# Mutating a nanobody against a GntR family regulator

The target is a bacterial transcriptional regulator of the GntR family. Its binding site combines a loop near the N-terminus, two helical stretches and the loop between them, mixing hydrophobic side chains with glutamates and other polar groups.

Target sequence: MLLNISHVDGVPIYFQIAREIKHSIAVGSLRPGEQLPSVREIAAQITVNPNTVAKAYRELEAEGIVETRRGTGTFVSEQRVAISREERAQMVGKLIDRALDEANHLRMDKSELKRLFLERIRAFKRESEENREAGK

Starting nanobody: QVQLQESGGGLVQPGGSLRLSCAASGTRPIFFLMGWYRQAPGKERELVASIFLTGLTKYAESVEGRFTISRDNVKNTLYLQMNSLKPEDTAMYYCRDTLSGSWGQGTQVTVSS

This is the structural model for those sequences.
């Protein structure tokens, strides 16, 4: 399901932009220490007021998720990201919903789907929190 | 490092449909913010539609309701479904990865009776 970026959805545009950046960091699309596109570049790409993108960047910086390096740009923080447990669950939940949509399209029955998810969970390797803080 | 390759362009009558594809490859498994642009002869390249990783989209006013951008994060493929095509949609269409700034080589769309 595709969502349109607009006020009509009841969510401010700057919040939607910030959420996209957080999700991209969580799935590794944006990596620690990596430079984000400039405020102007994003604003042009999605045709919104640059102040809206700037607000999103300020919110992310206030949360410690990104940091501004004067004269250079805005970068993904090297430190552990303070994404709440609830927010993490919503992010993973959205990915699960997309997988379930595909499974429905392919007409997988629920028993087969349960077995698949259990197999994937059993194979799932969870990094320790110490390894993640060590920059892995 | 990022390679983008568009396909799916062609000649179509007004009111027709086309589906453009952009195959993306490189050192990154999922792209942050991607978009479709177009450039008609003698005109500047203009944004058509953008899509974030999670499917959040934005369209140019001139194509809203007629065009649909989508992405397949497993295949790293960006799509543009173009319906109700008009002669003014005639242009070279490019895909772009915003983070790397990379462009594809383009695919021609011509809408003519």
């Amino acid at each position: 399901m595709l969502l349109n970026i607009s006020h009509v959805d009841g969510v401010p545009i700057y919040f939607q932009i910030a959420r996209e950046i957080k999700h991209s960091i969580a799935v590794g699309s944006l990596r620690p220490g990596e430079q984000l596109p400039s405020v102007r570049e994003i604003a042009a790409q999605i045709t919104v007021n640059p102040n809206t993108v700037a607000k999103a960047y300020r919110e992310l910086e206030a949360e410690g998720i990104v940091e501004t390096r004067r004269g250079t740009g805005t970068f993904v923080s090297e430190q552990r990201v303070a994404i709440s447990r609830e927010e993490r669950a919503q992010m993973v939940g959205k990915l699960i919903d997309r997988a379930l949509d595909e499974a429905n399209h392919l007409r997988m029955d629920k028993s087969e789907l349960k077995r698949l998810f259990l197999e994937r969970i059993r194979a799932f390797k969870r990094e320790s929190e110490e390894n993640r803080e060590a920059g892995k | 490092q990022v390679q983008l390759q568009e396909s799916g362009g062609g000649l179509v009558q007004p009111g027709g449909s086309l589906r453009l594809s952009c195959a993306a490859s490189g050192t990154r498994p999922i792209f942050f913010l991607m978009g479709w642009y177009r450039q008609a002869p003698g005109k500047e390249r203009e944004l058509v539609a953008s899509i974030f990783l999670t499917g959040l989209t934005k369209y140019a006013e001139s194509v809203e309701g007629r065009f649909t951008i989508s992405r397949d994060n497993v295949k790293n493929t960006l799509y543009l479904q173009m319906n109700s095509l008009k002669p003014e949609d005639t242009a070279m269409y490019y895909c772009r990865d915003t983070l790397s700034g990379s462009w594809g080589q383009g695919t021609q769309v011509t809408v003519s009776s």

All structures and binding changes here are computed, and none is confirmed by measurement. Mutations always refer to the binder, and each mutant is built on and compared with the current lead, initially the starting nanobody. Numbering is sequential along each chain.

## P29Y/F52R/T54R

Does the P29Y/F52R/T54R mutant bind better or worse than the current lead?

Prediction: Far worse, with no reliable bound structure. In the lead, binder F52 packs against target E20 and I46, T54 hydrogen-bonds to target E20, and P29 only grazes target R31. Arginines might pair with E20, but may fit poorly here. No single mutation can be blamed.

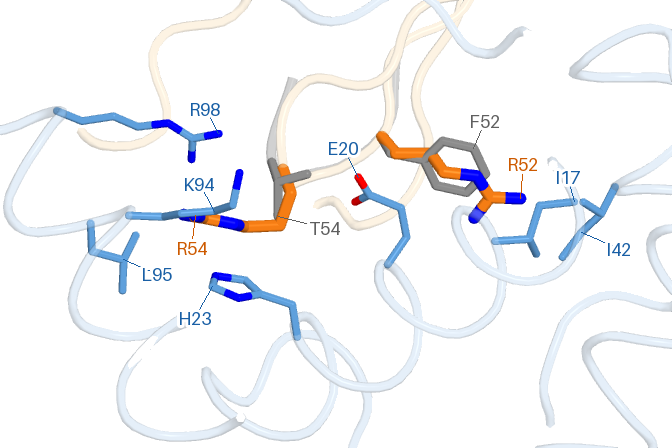
F52R/T54R is overlaid on the earlier pose near target E20, H23 and I42, with old side chains gray, new ones orange and target residues blue. Dashes in these pictures mark polar contacts in a single prediction; only those that persist from model to model count as bonds in the text.

## R28A

Does R28A favor or disfavor binding?

Prediction: It strongly disfavors binding. Binder R28, in CDR1, forms a salt bridge with target E34 and hydrogen-bonds to the target S29 backbone. Alanine's methyl group can do neither, which probably explains why the mutant cannot be placed with confidence.

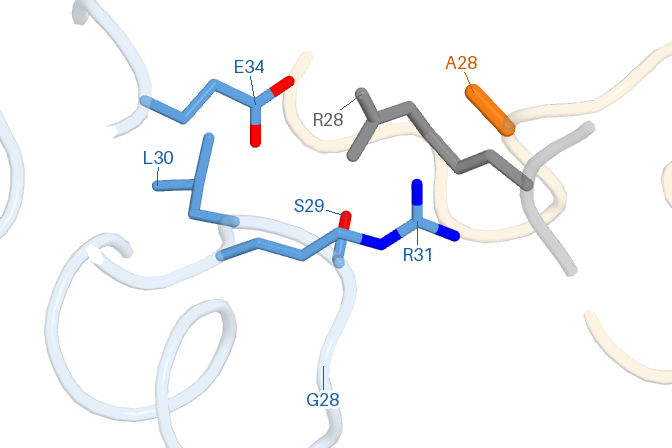
R28A is overlaid on the earlier pose beside target S29, R31 and E34.

## L33M

Would L33M strengthen the binder's grip?

Prediction: No, it weakens the grip. Binder L33, in CDR1, rests against target Q45 and I46. Branched leucine may fit there better than flexible methionine, but the mutant's placement is too uncertain to tell.

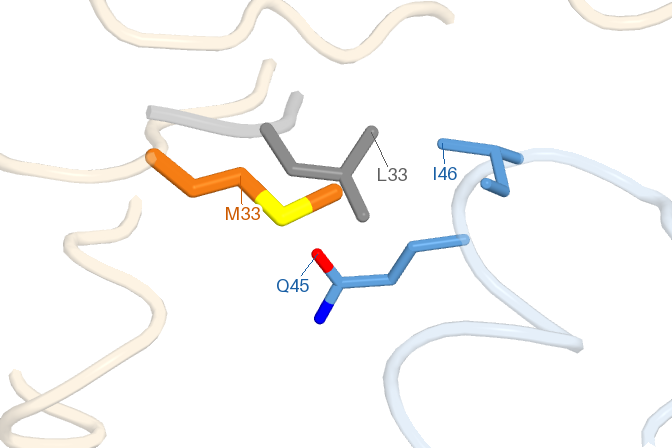
L33M is shown with target Q45 and I46.

## L99M

Does L99M make the nanobody a weaker binder?

Prediction: No, a stronger one. Binder L99, in CDR3, lies against target L30 and P37. Methionine keeps both contacts and also touches target E34, suggesting that its longer nonpolar chain covers this loop better. Elsewhere, binder K58 gains a hydrogen bond to target T47. This mutant becomes the current lead.

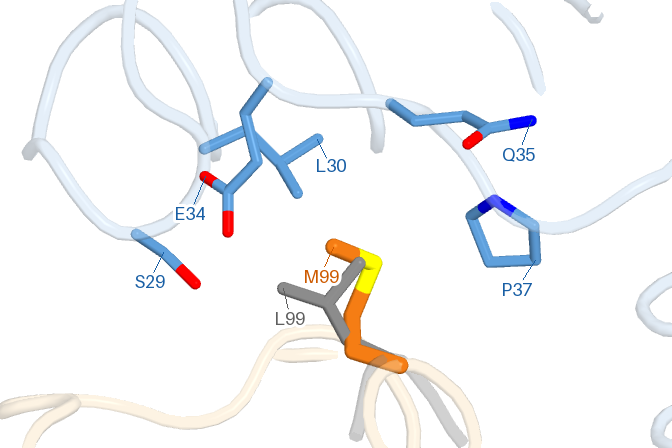
L99M is shown with target L30, E34 and P37.

## T27S/I30T/L56Y

What does T27S/I30T/L56Y do to binding?

Prediction: It weakens binding. Binder position 27 loses a marginal contact with target R31, while position 30 keeps its backbone hydrogen bond to target S29. Binder L56 nestles against target L3, I5 and E20, whereas tyrosine meets Q16 and E20. Binder S50, L53 and T57 also lose interactions with target Q45, V27 and L3, respectively. The larger ring may unsettle CDR2, though its effect is not isolated.

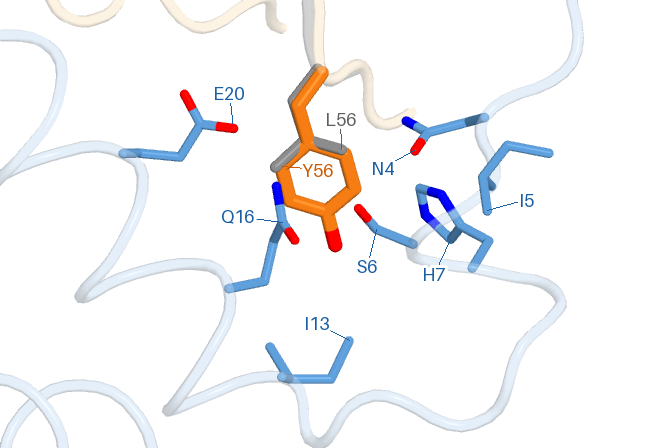
L56Y is shown with target I5, Q16 and E20.

## P29L/F32Y/K58R

Is P29L/F32Y/K58R a better or worse binder than the current lead?

Prediction: Much worse, and no convincing complex emerges. Binder P29 hardly meets the target, but F32 sits among target I21, S24 and L30, and K58 contacts target I5, I46 and T47. Burying a tyrosine hydroxyl in the largely nonpolar patch around F32 could be costly, although the other mutations may contribute.

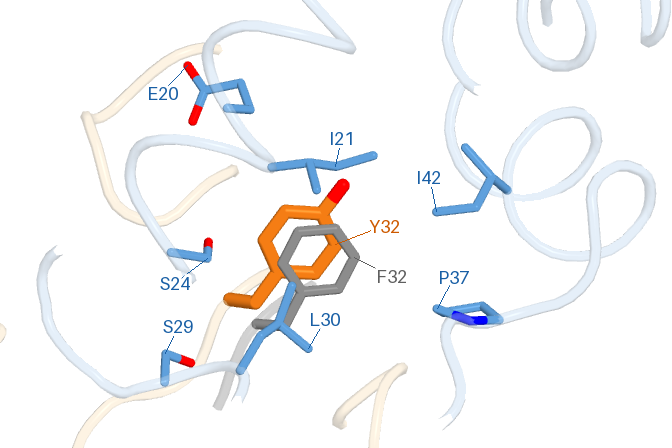
F32Y is shown with target I21, S24 and L30.

## L53F/G55L/L56A

Is binding favored or disfavored by L53F/G55L/L56A?

Prediction: It is heavily disfavored, leaving the binding mode unresolved. In the lead, binder L53 touches target S24 and V27, G55 skims target L2 and L3, and L56 covers target L3, I5 and E20. Added bulk, lost glycine flexibility or alanine's shorter reach could each spoil the fit of CDR2.

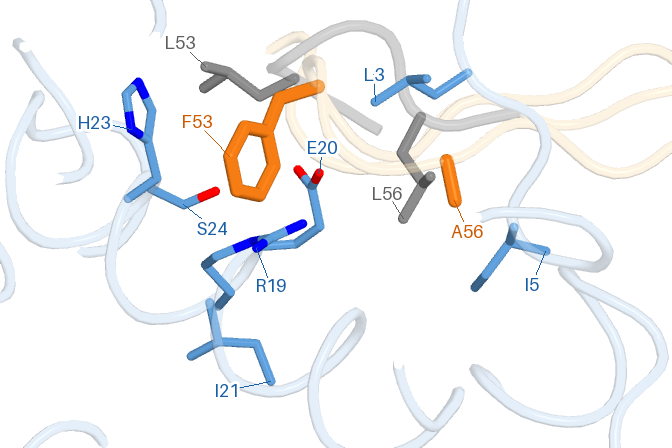
L53F/L56A is overlaid on the earlier pose near target L3, I5, E20 and S24.

## L56F/K58R/Y59R

Would L56F/K58R/Y59R tighten the hold on the target?

Prediction: No, it loosens the hold greatly. Binder L56 and K58 both lean on target I5, while Y59 brushes target N4. Larger side chains may crowd I5, but there is no dependable mutant structure to confirm this.

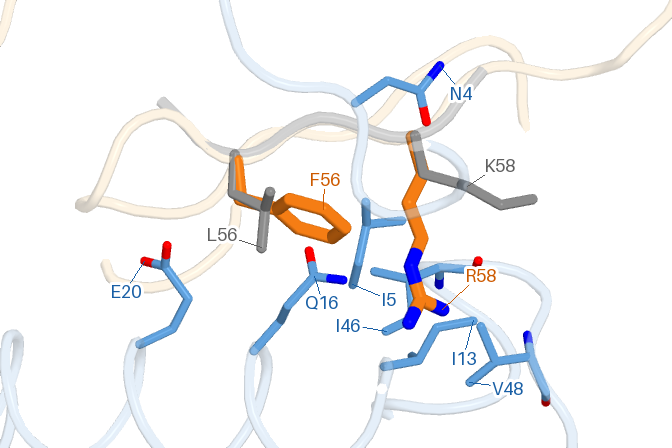
L56F/K58R is overlaid on the earlier pose near target I5, E20 and I46.

## T54S

Does T54S weaken binding?

Prediction: Yes, binding is weaker. Serine keeps the hydrogen bond to target E20 but loses threonine's packing against target E20 and H23, plausibly because it lacks the methyl group. The hydrogen bond from binder K58 to target T47 also disappears.

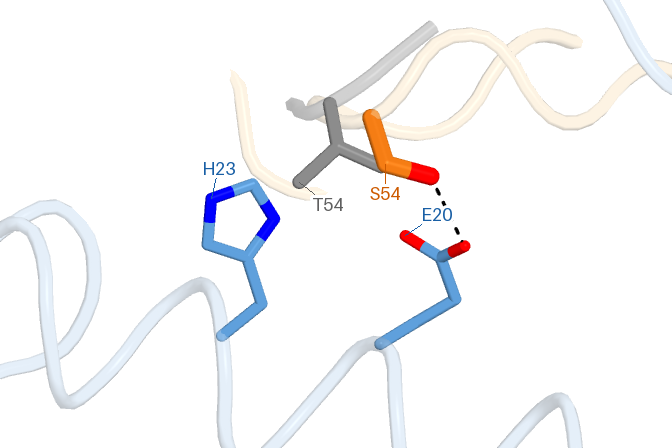
T54S is shown with target E20 and H23.

## F31S/T54K/K58I

How does F31S/T54K/K58I affect binding?

Prediction: It weakens binding sharply, and the mutant finds no trustworthy placement. Binder F31 only grazes target S29, but T54 and K58 hydrogen-bond to target E20 and T47, respectively. Isoleucine's side chain cannot make such a bond, and lysine may be too long for position 54 despite its complementary charge.

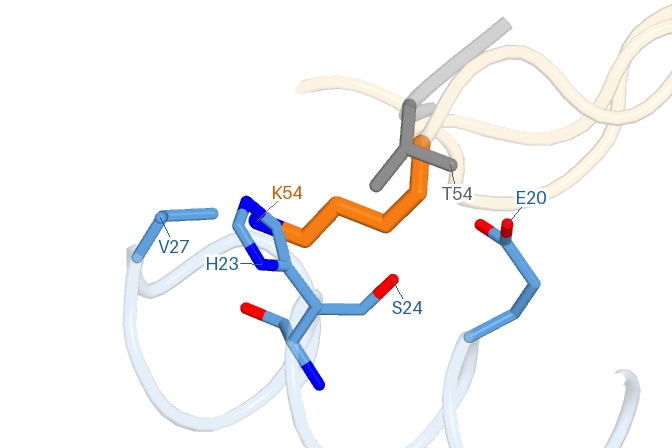
T54K is overlaid on the earlier pose beside target E20 and H23.

## F31Y/L53T/K58H

Does F31Y/L53T/K58H bind better or worse than the current lead?

Prediction: Better; binding improves. Binder position 31 stays peripheral. T53 trades leucine's packing against target S24 and V27 for a hydrogen bond to target S29. H58 retains lysine's contacts, adding packing against target T47 and a hydrogen bond to the target I46 backbone.

These gains appear to outweigh the hydrogen bonds lost between the binder's I30 and F32 backbones and target S29, and between binder S50 and target Q45. Their separate contributions are unknown, and all three mutations carry forward.

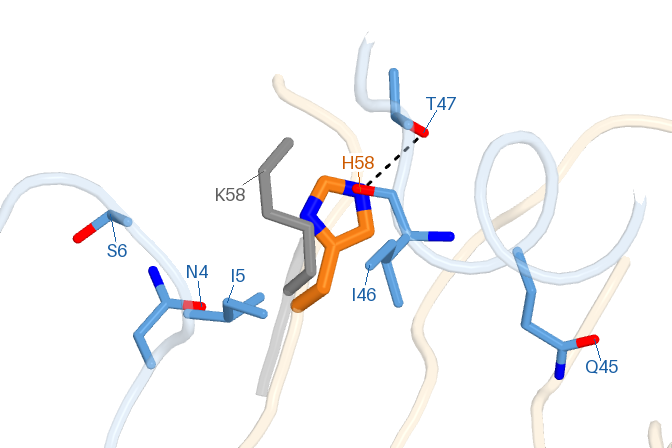
K58H is shown with target I5, I46 and T47.

## L33Y/T57L/H58M

Does L33Y/T57L/H58M work for or against binding?

Prediction: Strongly against, with no credible bound arrangement. In the lead, binder L33 touches target Q45, T57 pairs its backbone with target L3 and I5, and H58 hydrogen-bonds to target I46 and T47. Methionine is unlikely to replace histidine's bonds, and the other two mutations add bulk that may not fit.

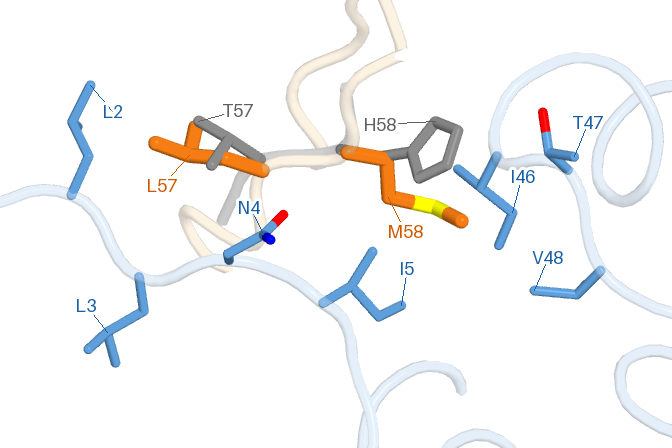
T57L/H58M is overlaid on the earlier pose near target L3, I5, I46 and T47.

## F32I/F52L/L56F

Would F32I/F52L/L56F give a firmer grip?

Prediction: No, a far weaker one, and the new contacts cannot be assigned reliably. Binder F32 fills a patch formed by target I21, S24, L30, P37 and I42, while F52 spans target E20 and I46. Both rings give way to smaller side chains, and binder position 56 grows beside target L3 and I5. All three positions stay hydrophobic, suggesting that shape matters too.

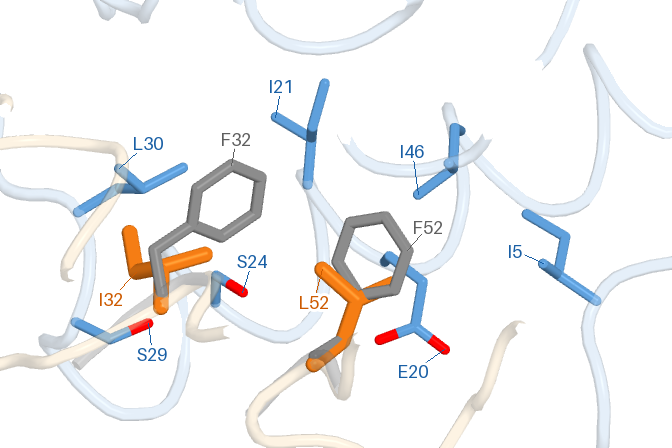
F32I/F52L is overlaid on the earlier pose near target E20, I21, L30 and I46.

## T54S/T57A/Y59H

Is T54S/T57A/Y59H a weaker binder than the current lead?

Prediction: No, a stronger one. Binder H59 hydrogen-bonds to target N4, which tyrosine only brushes, although binder E64 loses its own bond to N4. A57 gives up threonine's contact with target L2 and side-chain bond to target L3, but keeps the backbone pairing with L3 and I5. S54 still bonds to target E20 and here retains contact with target H23.

Since T54S alone is unfavorable in an earlier lead, its cost may be offset or may depend on its surroundings. All three mutations carry forward.

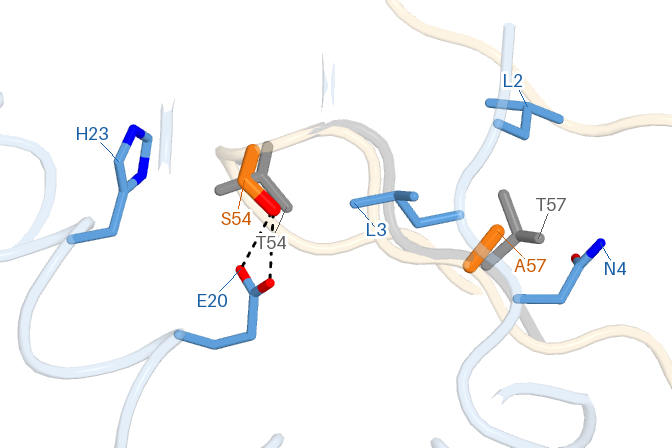
T54S/T57A is shown with target L2, L3, E20 and H23.

## T53P/H58V/H59L

What does T53P/H58V/H59L do to binding?

Prediction: Nothing notable; binding holds about steady. The mutated residues lose their hydrogen bonds to target S24, S29, I46, T47 and N4. Binder P53 and L59 make only glancing contact, while V58 settles against target L2, I5 and I46. Elsewhere, binder L33, S50 and R96 gain interactions as F32, L56 and A57 lose some. The changes may cancel, though the contacts do not clearly explain the tie. The current lead stays.

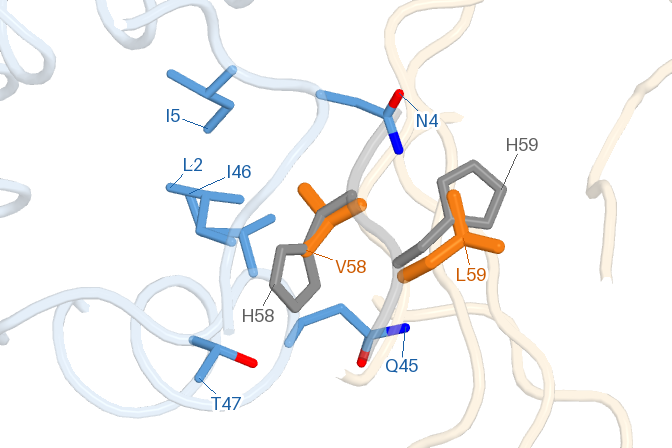
H58V/H59L is shown with target L2, N4, I5 and I46.

## What the predictions favor

The best design carries F31Y/L53T/T54S/T57A/K58H/Y59H/L99M. Its interface is modelled with confidence, and it is predicted to bind far better than the starting nanobody.

Final sequence: QVQLQESGGGLVQPGGSLRLSCAASGTRPIYFLMGWYRQAPGKERELVASIFTSGLAHHAESVEGRFTISRDNVKNTLYLQMNSLKPEDTAMYYCRDTMSGSWGQGTQVTVSS

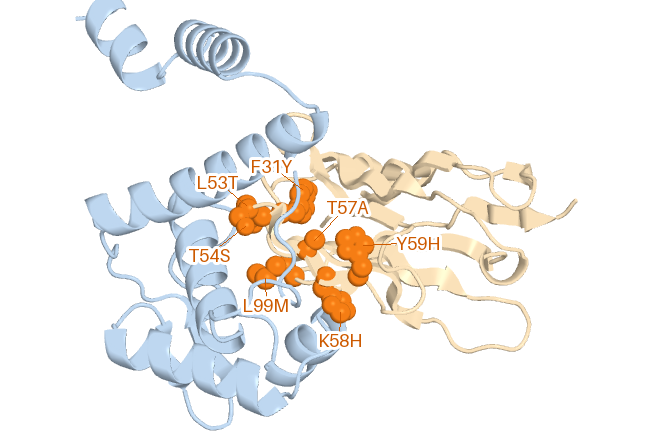
The final complex has the target in pale blue, the binder in pale orange and side chains that differ from the start as orange spheres.

The predictions favor a hydrophobic core with phenylalanine at binder positions 32 and 52, leucine at 33 and 56, and methionine at 99. Around it, binder R28 and R96 form salt bridges with target E34 and E41, and binder Y37, S50 and T98 hydrogen-bond to target Q45. Of these positions, only 28, 33 and 99 are tested individually.

In CDR2, the favored design has small hydroxyl side chains at 53 and 54, backbone pairing through a small residue at 57, and hydrogen-bonding histidines at 58 and 59. A nonpolar set at 53, 58 and 59 does about as well.

The predictions argue against alanine at 28 and methionine at 33. More tentatively, because the evidence comes from combined mutations, they disfavor long basic side chains at 54, aromatic rings at 56 and replacing either core phenylalanine.